A nanobody variant series against a Braconidae cyclin-dependent kinase 2-interacting protein

The surface covered by this nanobody is a largely helical face of the cyclin-dependent kinase 2-interacting protein from Braconidae, together with an adjoining loop. It offers a mixture of nonpolar, polar and charged side chains. All structures here are computed rather than measured, and each outcome reflects how a predictive model rates the interface of that variant.

Target sequence, possibly one domain of the protein: MEQFSRVITSPKATQKNLTGNSRIVKDLAADIHGDIQKWNGIHLHGLSIIKSITAMKTDDSFSEGLQDLCDQLEEDVDQLDSIVERLNRAVSQIKTVALLQTIQDKLFVTWRVENFVKAVEQIHEAYREEAELKRKILENVAHGSSDSWKMLHLAAWVHQPMIPHNLHVTLESLLVETGHR

Starting nanobody: EVQLVESGGGVVQPGGSLRLSCAASGFTFRDYADYWYRQAAGIERELIASIYSNGFSGYVDSVKGRFTISRDNSENTMYLQMNSLRAEDTGLYYCARRVFYYNPSGLLMTPGPEYWGQGTLVTVSS

A model of the two together, with the target as the first chain:
């Protein structure tokens, strides 16, 4: 039977720098970036569906294809909720890294672990709030036919008001500080 | 024209303090990462502190706890407050900026600072 055996020796500075916490933080940054790219794809797909729903909804009647479009949008919103759960797990992992290291330990370029915790928490919170808004849009968009109702829900989806502009800076800063940029 | 201009360098005794400024002008980008670098004689420039337009900041070990980076958005100016100065802090101090660009694929950042000031000299000596 093979057993895990990892011996940490003084000549393996890269093992100390590349094992455990440094590897976890770098991989988390890549995973977060990939999750946000996937979010962006689902966001655009859902926008096309909402445009079709609003075009189909000309009165308060329930057309034959409307249920199919609502089902597709629900699949999109379910995937967005999945992404938020992945981001929540990233928050838990970075907080575990923080508990296992002194707060002053530098991990990468200029950031310490507390910078990484704050960045990942901000990303998760923004996308969590936006997913909640998108679920409200899903639940309501097909229940009104007025132009103002349609415009409200389209605008809320398109503009992603719970994701502040500076969150993109936070993501890029995280990627810079973990060496992905 | 796009410009970064450092000021505030000078001669100070060990244990003293200085505050460096970096005034930015001519930039149309609202998102950026700003850095302080320093260069001692015979050594490559070293990164010492960072501040991002979202407010995050960081420091290398040699200055952590002694230097504070900050920004005044209304003056478009970044600062470096340097306390407890040591002789090894002597050098030419540069501010530098990475900018973010938009393209159809999203927000991109340059691989390193594209814009540099001319530097301000800090001398720590008796």
């Amino acid at each position: 039977m093979e057993q895990f055996s990892r011996v940490i020796t003084s000549p393996k500075a890269t093992q100390k720098n590349l094992t455990g916490n440094s590897r976890i933080v770098k991989d988390l940054a890549a995973d977060i970036h990939g999750d946000i790219q996937k979010w962006n794809g689902i966001h655009l797909h859902g926008l096309s569906i909402i445009k079709s729903i609003t075009a189909m909804k000309t009165d308060d009647s329930f057309s034959e294809g409307l249920q199919d479009l609502c089902d597709q949008l629900e699949e999109d919103v379910d995937q967005l909720d999945s992404i938020v759960e992945r981001l929540n797990r990233a928050v838990s992992q970075i907080k575990t890294v923080a508990l296992l290291q002194t707060i002053q330990d530098k991990l990468f370029v200029t950031w310490r672990v507390e910078n990484f915790v704050k960045a990942v928490e901000q990303i998760h919170e923004a996308y969590r709030e936006e997913a909640e808004l998108k679920r409200k849009i899903l639940e309501n968009v097909a229940h009104g036919s007025s132009d103002s109702w349609k415009m409200l829900h389209l605008a809320a989806w398109v503009h992603q008001p719970m994701i502040p502009h500076n969150l993109h800076v936070t993501l890029e800063s995280l990627l810079v500080e973990t060496g992905h940029r | 024209e796009v410009q970064l201009v450092e000021s505030g360098g000078g001669v100070v005794q060990p244990g003293g303090s200085l505050r460096l400024s970096c005034a930015a002008s001519g930039f149309t980008f609202r998102d950026y990462a700003d850095y302080w670098y320093r260069q001692a004689a015979g050594i490559e420039r070293e990164l010492i502190a960072s501040i991002y337009s979202n407010g995050f900041s960081g420091y290398v070990d040699s200055v952590k706890g002694r230097f504070t980076i900050s920004r005044d958005n209304s003056e478009n100016t970044m600062y470096l407050q340097m306390n407890s100065l040591r002789a090894e802090d002597t050098g030419l101090y540069y501010c530098a900026r990475r900018v973010f660009y938009y393209n159809p694929s999203g927000l991109l950042m340059t691989p390193g600072p594209e814009y540099w000031g001319q530097g301000t000299l800090v001398t720590v000596s008796s």

Residues are numbered sequentially along each chain, not by an antibody scheme. Initially, the binder's CDR2 lies along the target loop at Thr110, Trp111 and Arg112 and reaches the neighbouring helices. CDR1 meets target His165 and Val169, while CDR3 covers target His168, Val169, Glu172 and Val176. Each step is made on the running best, at first the starting design, and compared with it.

The first step is Y52G in CDR2, and the modelled interface deteriorates sharply. Binder Tyr52 rests against target Trp111, Ser173 and Glu177 and hydrogen-bonds to the glutamate, bridging the loop and a helix. With glycine, the nanobody cannot be placed reliably, probably because both the aromatic surface and the hydroxyl are gone.

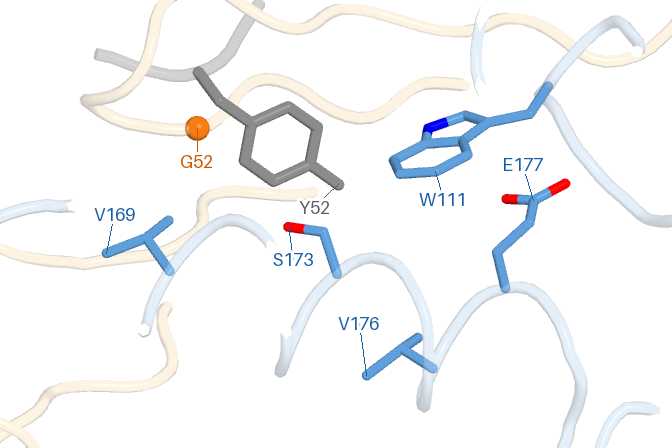
Y52G beside target Trp111, Ser173 and Glu177, with the old side chain in gray, the new one in orange and target residues in blue. Only one of the repeated predictions is pictured each time, with dashes for its possible hydrogen bonds; the discussion ignores those that don't recur across predictions.

With S50E, also in CDR2, the modelled interface becomes far worse. Binder Ser50 sits against target Thr110 and hydrogen-bonds to it, whereas the glutamate variant has no dependable binding geometry. A longer, charged side chain plausibly fits poorly where a small hydroxyl meets the loop.

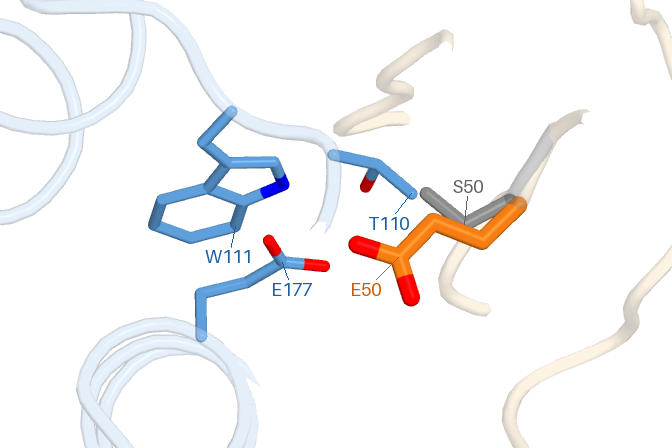
S50E overlaid on the earlier pose, with target Thr110, Trp111 and Glu177.

The CDR2 pair G58Q/Y59Q causes a large deterioration. Binder Gly58 only grazes target Thr110 and Trp111, while binder Tyr59 makes a backbone-to-backbone hydrogen bond with Thr110 and a backbone hydrogen bond to target Arg112. The variant's placement is uncertain. Glutamine could in principle keep those backbone bonds, so crowding at position 58 is a possible cause, although the two mutations are not separated.

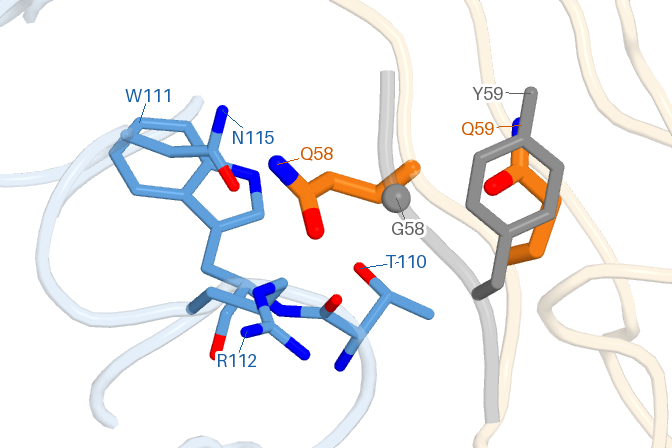
G58Q/Y59Q alongside target Thr110, Trp111, Arg112 and Asn115.

Under N54S/G58N, the modelled interface deteriorates severely. In CDR2, binder Asn54 lies against target Val169 and hydrogen-bonds to Thr170. Serine may be too short to do the same, and asparagine adds bulk at position 58, but there is no trustworthy structure of the variant in which to check either effect.

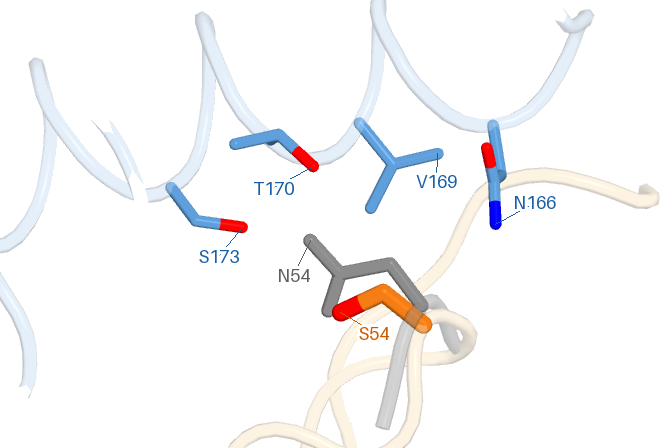
N54S superimposed on the earlier pose, near target Asn166, Val169 and Thr170.

F56Q makes the modelled interface much poorer. The ring of binder Phe56, in CDR2, contacts target Trp111 and the helical residues Asn115, Lys118, Ala119 and Gln122. Glutamine yields no convincing complex, which suggests that a flexible amide cannot replace a broad nonpolar face on this patch.

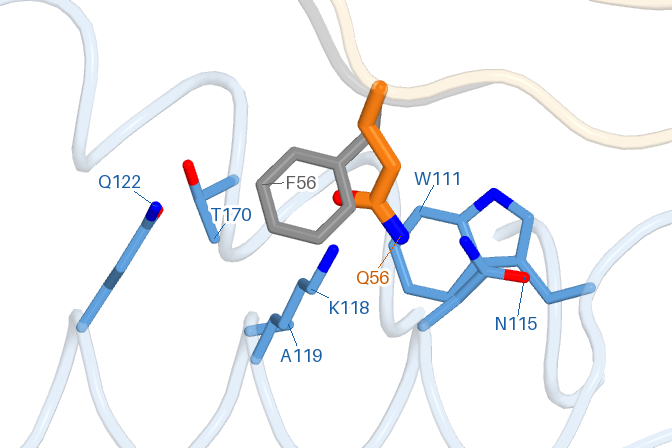
F56Q overlaid on the earlier pose, among target Trp111, Asn115, Lys118, Ala119 and Gln122.

The next step combines D31Y/F56I, and the deterioration is again large. In CDR1, binder Asp31 hydrogen-bonds to target His165 and touches Val169. Tyrosine removes its charge and adds bulk, while isoleucine keeps position 56 hydrophobic but trades a flat ring for a branched chain. Either mutation could explain why the binder no longer has a well-defined position.

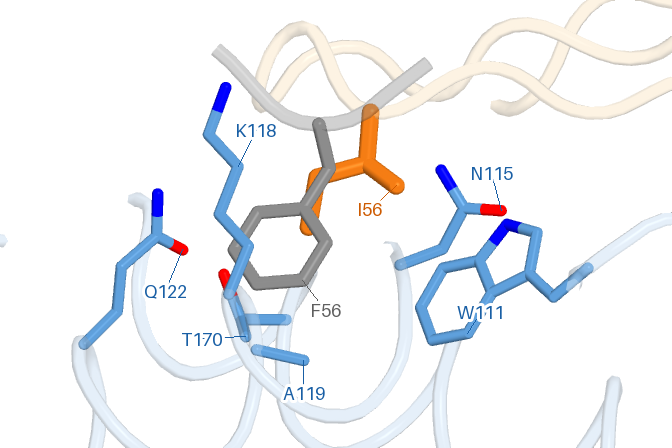
F56I with target Trp111, Lys118, Ala119 and Gln122.

S50Y greatly degrades the modelled interface. Tyrosine retains a hydroxyl, but carries it much farther from the backbone than the serine that bonds to target Thr110, and no reliable arrangement emerges. Taken with the glutamate result, this points to limited room at binder position 50, whatever the charge.

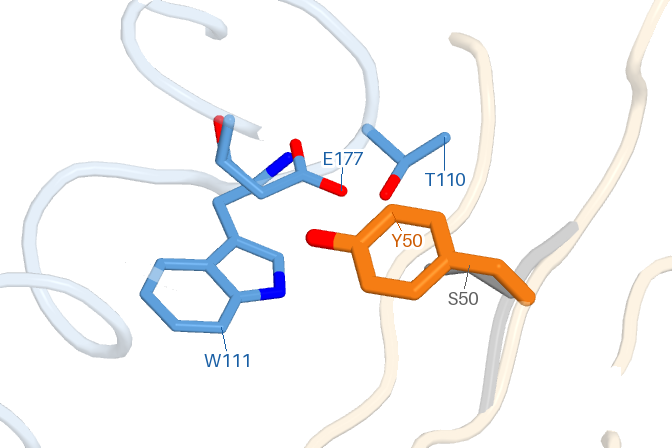
S50Y placed on the earlier pose, next to target Thr110, Trp111 and Glu177.

When G58N is made alone, the modelled interface deteriorates steeply. Glycine's light contact with target Thr110 and Trp111 gives way to an uncertain complex, so a residue can matter while touching very little. Glycine may let the backbone approach the loop, or adopt a shape that other residues resist. This mutation suffices to explain the N54S/G58N result, leaving the effect of N54S unknown.

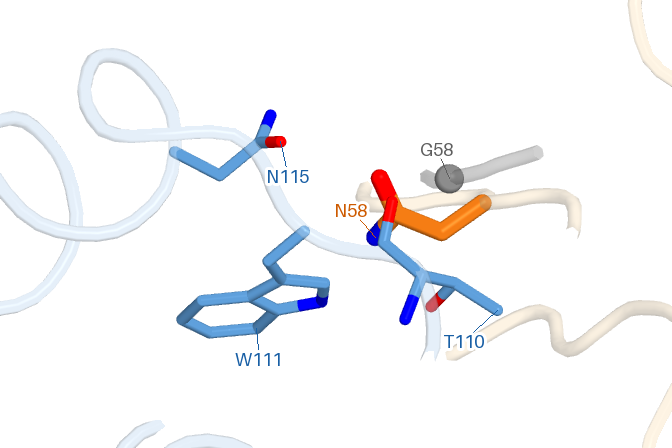
G58N near target Thr110, Trp111 and Asn115.

G58T/Y59T also leaves the modelled interface far worse. Threonine branches close to the main chain and might disturb the pairing of binder residue 59 with target Thr110, though the prediction is too uncertain to show new contacts. The result fits a need for glycine at 58 without establishing what the Tyr59 side chain contributes.

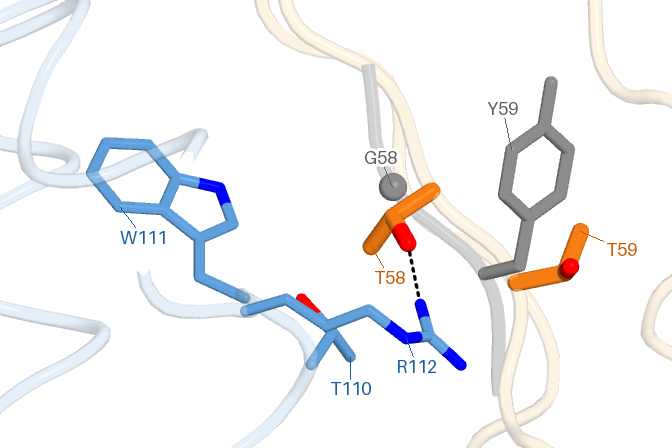
G58T/Y59T beside target Thr110, Trp111 and Arg112.

With G106S in CDR3, the modelled interface improves. Binder Gly106 has no consistent partner, whereas Ser106 makes a backbone hydrogen bond to target Arg181 as the nanobody shifts. Binder Phe100 gains contact with target Val176, binder Leu107 moves from target His168 to Ala30 and His33, and binder Arg30 loses its hydrogen bond and packing with target His165. Serine may act by restricting the shape of CDR3. G106S is carried forward into the running best.

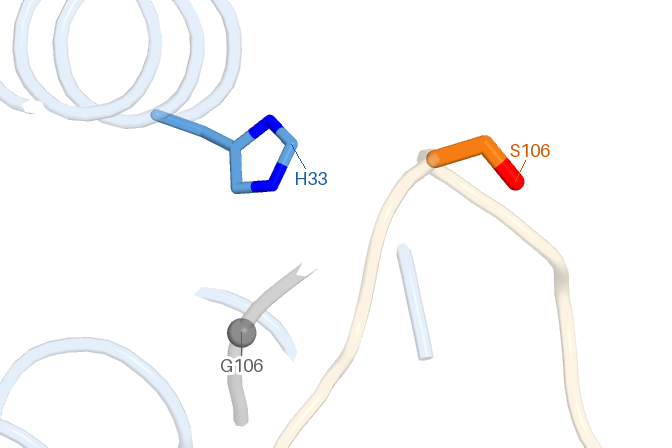
G106S near target His33, with the earlier binder superimposed on the variant's pose.

S53L/P104Y follows, and the modelled interface deteriorates. At binder position 53 in CDR2, leucine merely brushes target Val169, as serine does. In CDR3, Pro104 lightly touches target His33, Gln37, His168, Glu172 and Arg181, and tyrosine keeps only faint contact with Gln37 and Arg181. Neither larger side chain gains a firm interaction, but these small differences do not clearly explain the decline.

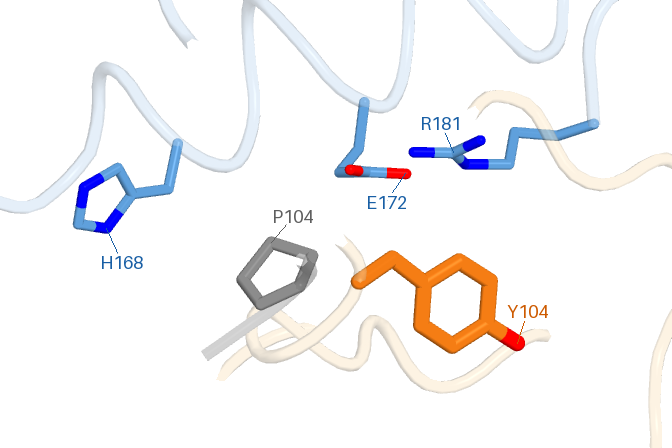
P104Y, from S53L/P104Y, with target His168, Glu172 and Arg181.

G58Y brings a severe deterioration of the modelled interface. A large ring replaces the glycine that skims target Thr110 and Trp111, and the binder's position becomes unreliable. Like the smaller replacements at this site, it is consistent with there being little space for a side chain beside the loop.

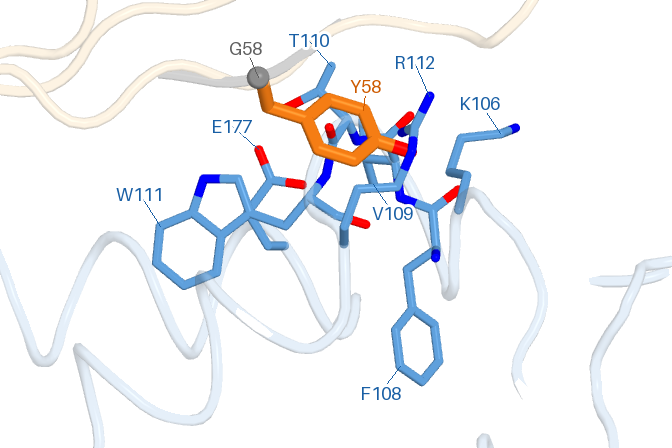
G58Y overlaid on the earlier pose, with target Val109, Thr110, Trp111 and Arg112.

After F100R/L108R in CDR3, the modelled interface is much worse. Binder Phe100 lies across target Val169, Glu172 and Val176, while binder Leu108 only just reaches target His180 and Arg181. The variant has no credible placement. Arginine at 100 may cover the valines poorly despite the nearby glutamate, and arginine at 108 may repel Arg181, but their shares are unresolved.

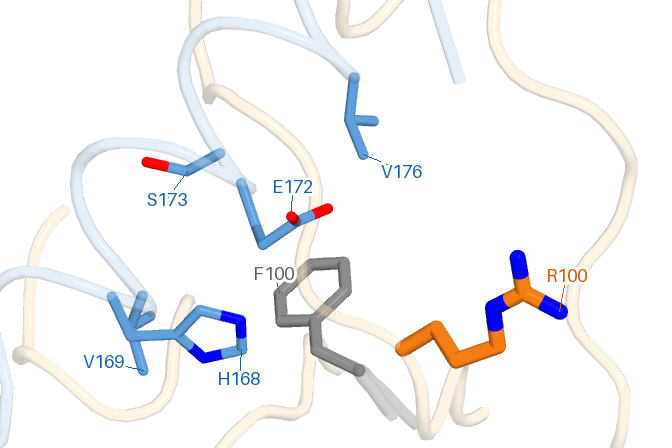
F100R superimposed on the earlier pose, facing target Val169, Glu172 and Val176.

The CDR3 pair P104Y/T110I improves the modelled interface. In place of proline's glancing contacts, binder Tyr104 makes a backbone hydrogen bond to target His33 and leans on Arg181, a common pairing for an aromatic ring. Binder residue 110 contacts target Arg181 as either threonine or isoleucine, and binder Met109 gains contact with target His180. Because P104Y also appears in a pair that fares worse, its companion seems to matter, and neither mutation earns sole credit. Both join the running best.

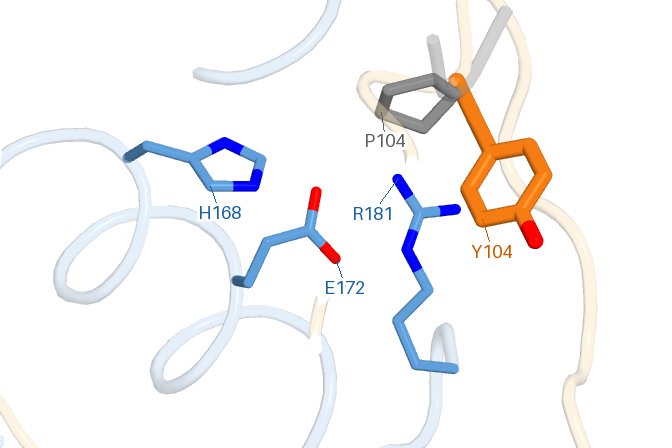
P104Y, from P104Y/T110I, with target His168, Glu172 and Arg181.

With N103G/L108Y, again in CDR3, the modelled interface deteriorates. Binder Asn103 grazes target Gln37, Asn40 and His168, whereas glycine makes no lasting contact. Tyrosine at 108 remains as peripheral to target His180 and Arg181 as leucine. Elsewhere, binder Tyr102 settles against target His168 and binder Met109 loses target His180. That loss or a more flexible CDR3 could contribute.

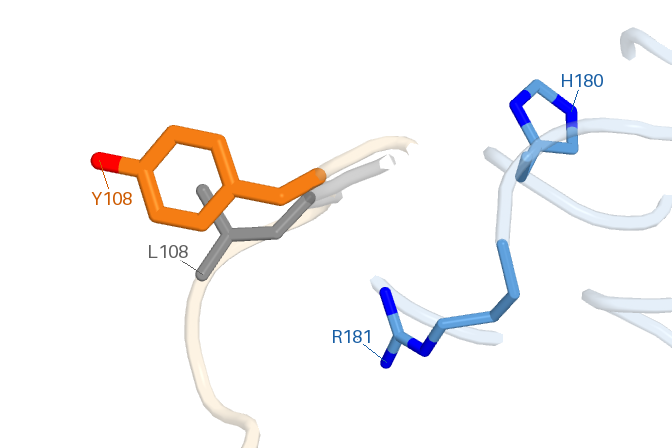
L108Y next to target His180 and Arg181.

R98L/M109L, in the same loop, yields a better modelled interface. Binder Leu98 touches target Val176 more faintly than arginine does. The nanobody shifts, and its residue 109 leaves target His180 and Arg181 for His168, Val169 and Glu172, a helical patch that plausibly suits a compact hydrophobic side chain. Binder Asp31 picks up packing and a hydrogen bond with target His165, and the backbone bond of binder Ser106 switches from target Arg181 to Asn40. Meanwhile, binder Phe100 loses target Val169 and binder Tyr104 loses its bond to target His33. The gain may come from this rearrangement as a whole, and both mutations are kept.

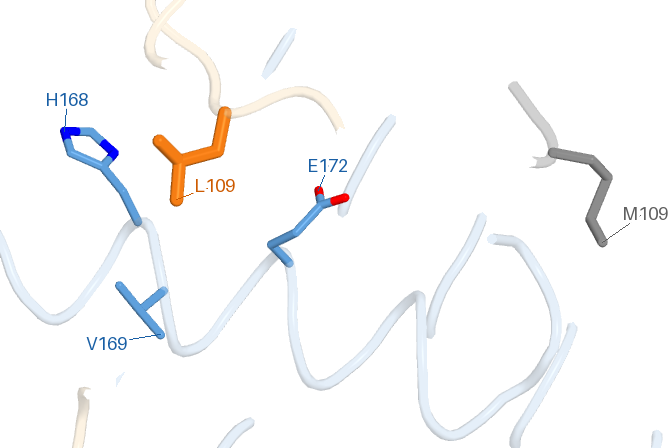
M109L with target His168, Val169 and Glu172, the earlier binder overlaid on the variant's pose.

On making S50T/L109F, the modelled interface deteriorates. Binder Thr50 still touches target Thr110 but lacks serine's hydrogen bond. Binder Phe109 lies against target Arg181, away from leucine's helical patch, while binder Phe100 regains target Val169. The added methyl may misalign the hydroxyl, or the ring may be too bulky for the patch. The running best is unchanged.

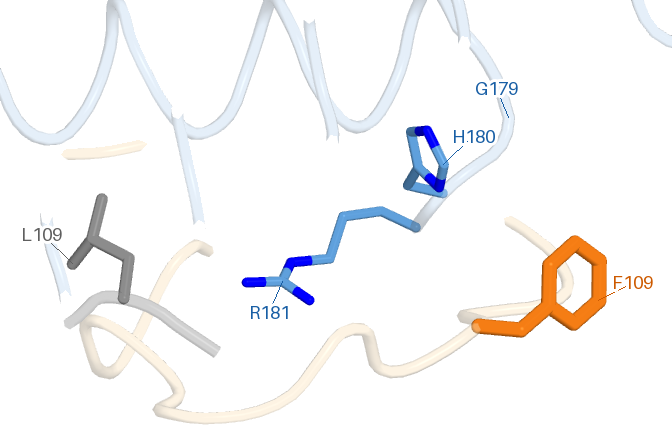
L109F near target Gly179, His180 and Arg181, the earlier binder overlaid on the variant's pose.

The best design overall carries R98L/P104Y/G106S/M109L/T110I, all in CDR3. Its interface is predicted with confidence and rates far above that of the starting design.

Final nanobody: EVQLVESGGGVVQPGGSLRLSCAASGFTFRDYADYWYRQAAGIERELIASIYSNGFSGYVDSVKGRFTISRDNSENTMYLQMNSLRAEDTGLYYCARLVFYYNYSSLLLIPGPEYWGQGTLVTVSS

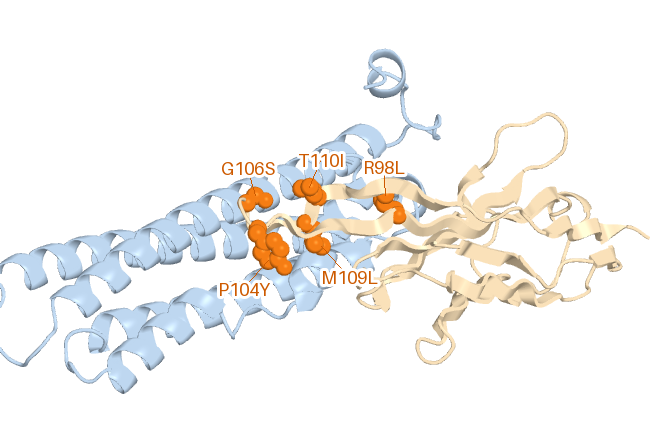
The final complex, with the target in pale blue, the binder in pale orange and side chains that differ from the start as orange spheres.

Against this target, the predictions favor a CDR2 that fits closely around target Thr110 and Trp111. On the binder, this means a small hydrogen-bonding serine at 50, a tyrosine at 52 reaching target Glu177, an aromatic ring at 56 against target Trp111 and Ala119, and glycine at 58 beside the backbone pairing of residue 59. Binder Asp31 and Asn54 add hydrogen bonds to target His165 and Thr170, respectively, although neither is varied alone.

In CDR3, the predictions favor serine over glycine at 106, and hydrophobic Phe100 and Leu109 along the target helix from His168 to Val176. The support for those two, and for binder Leu98, Tyr104 and Ile110, comes from paired mutations only, and the last three make no firm target contact in the final model. The changes to avoid are large side chains at binder position 50, loss of the ring at 52 or 56, replacement of Gly58, and arginines introduced together at 100 and 108.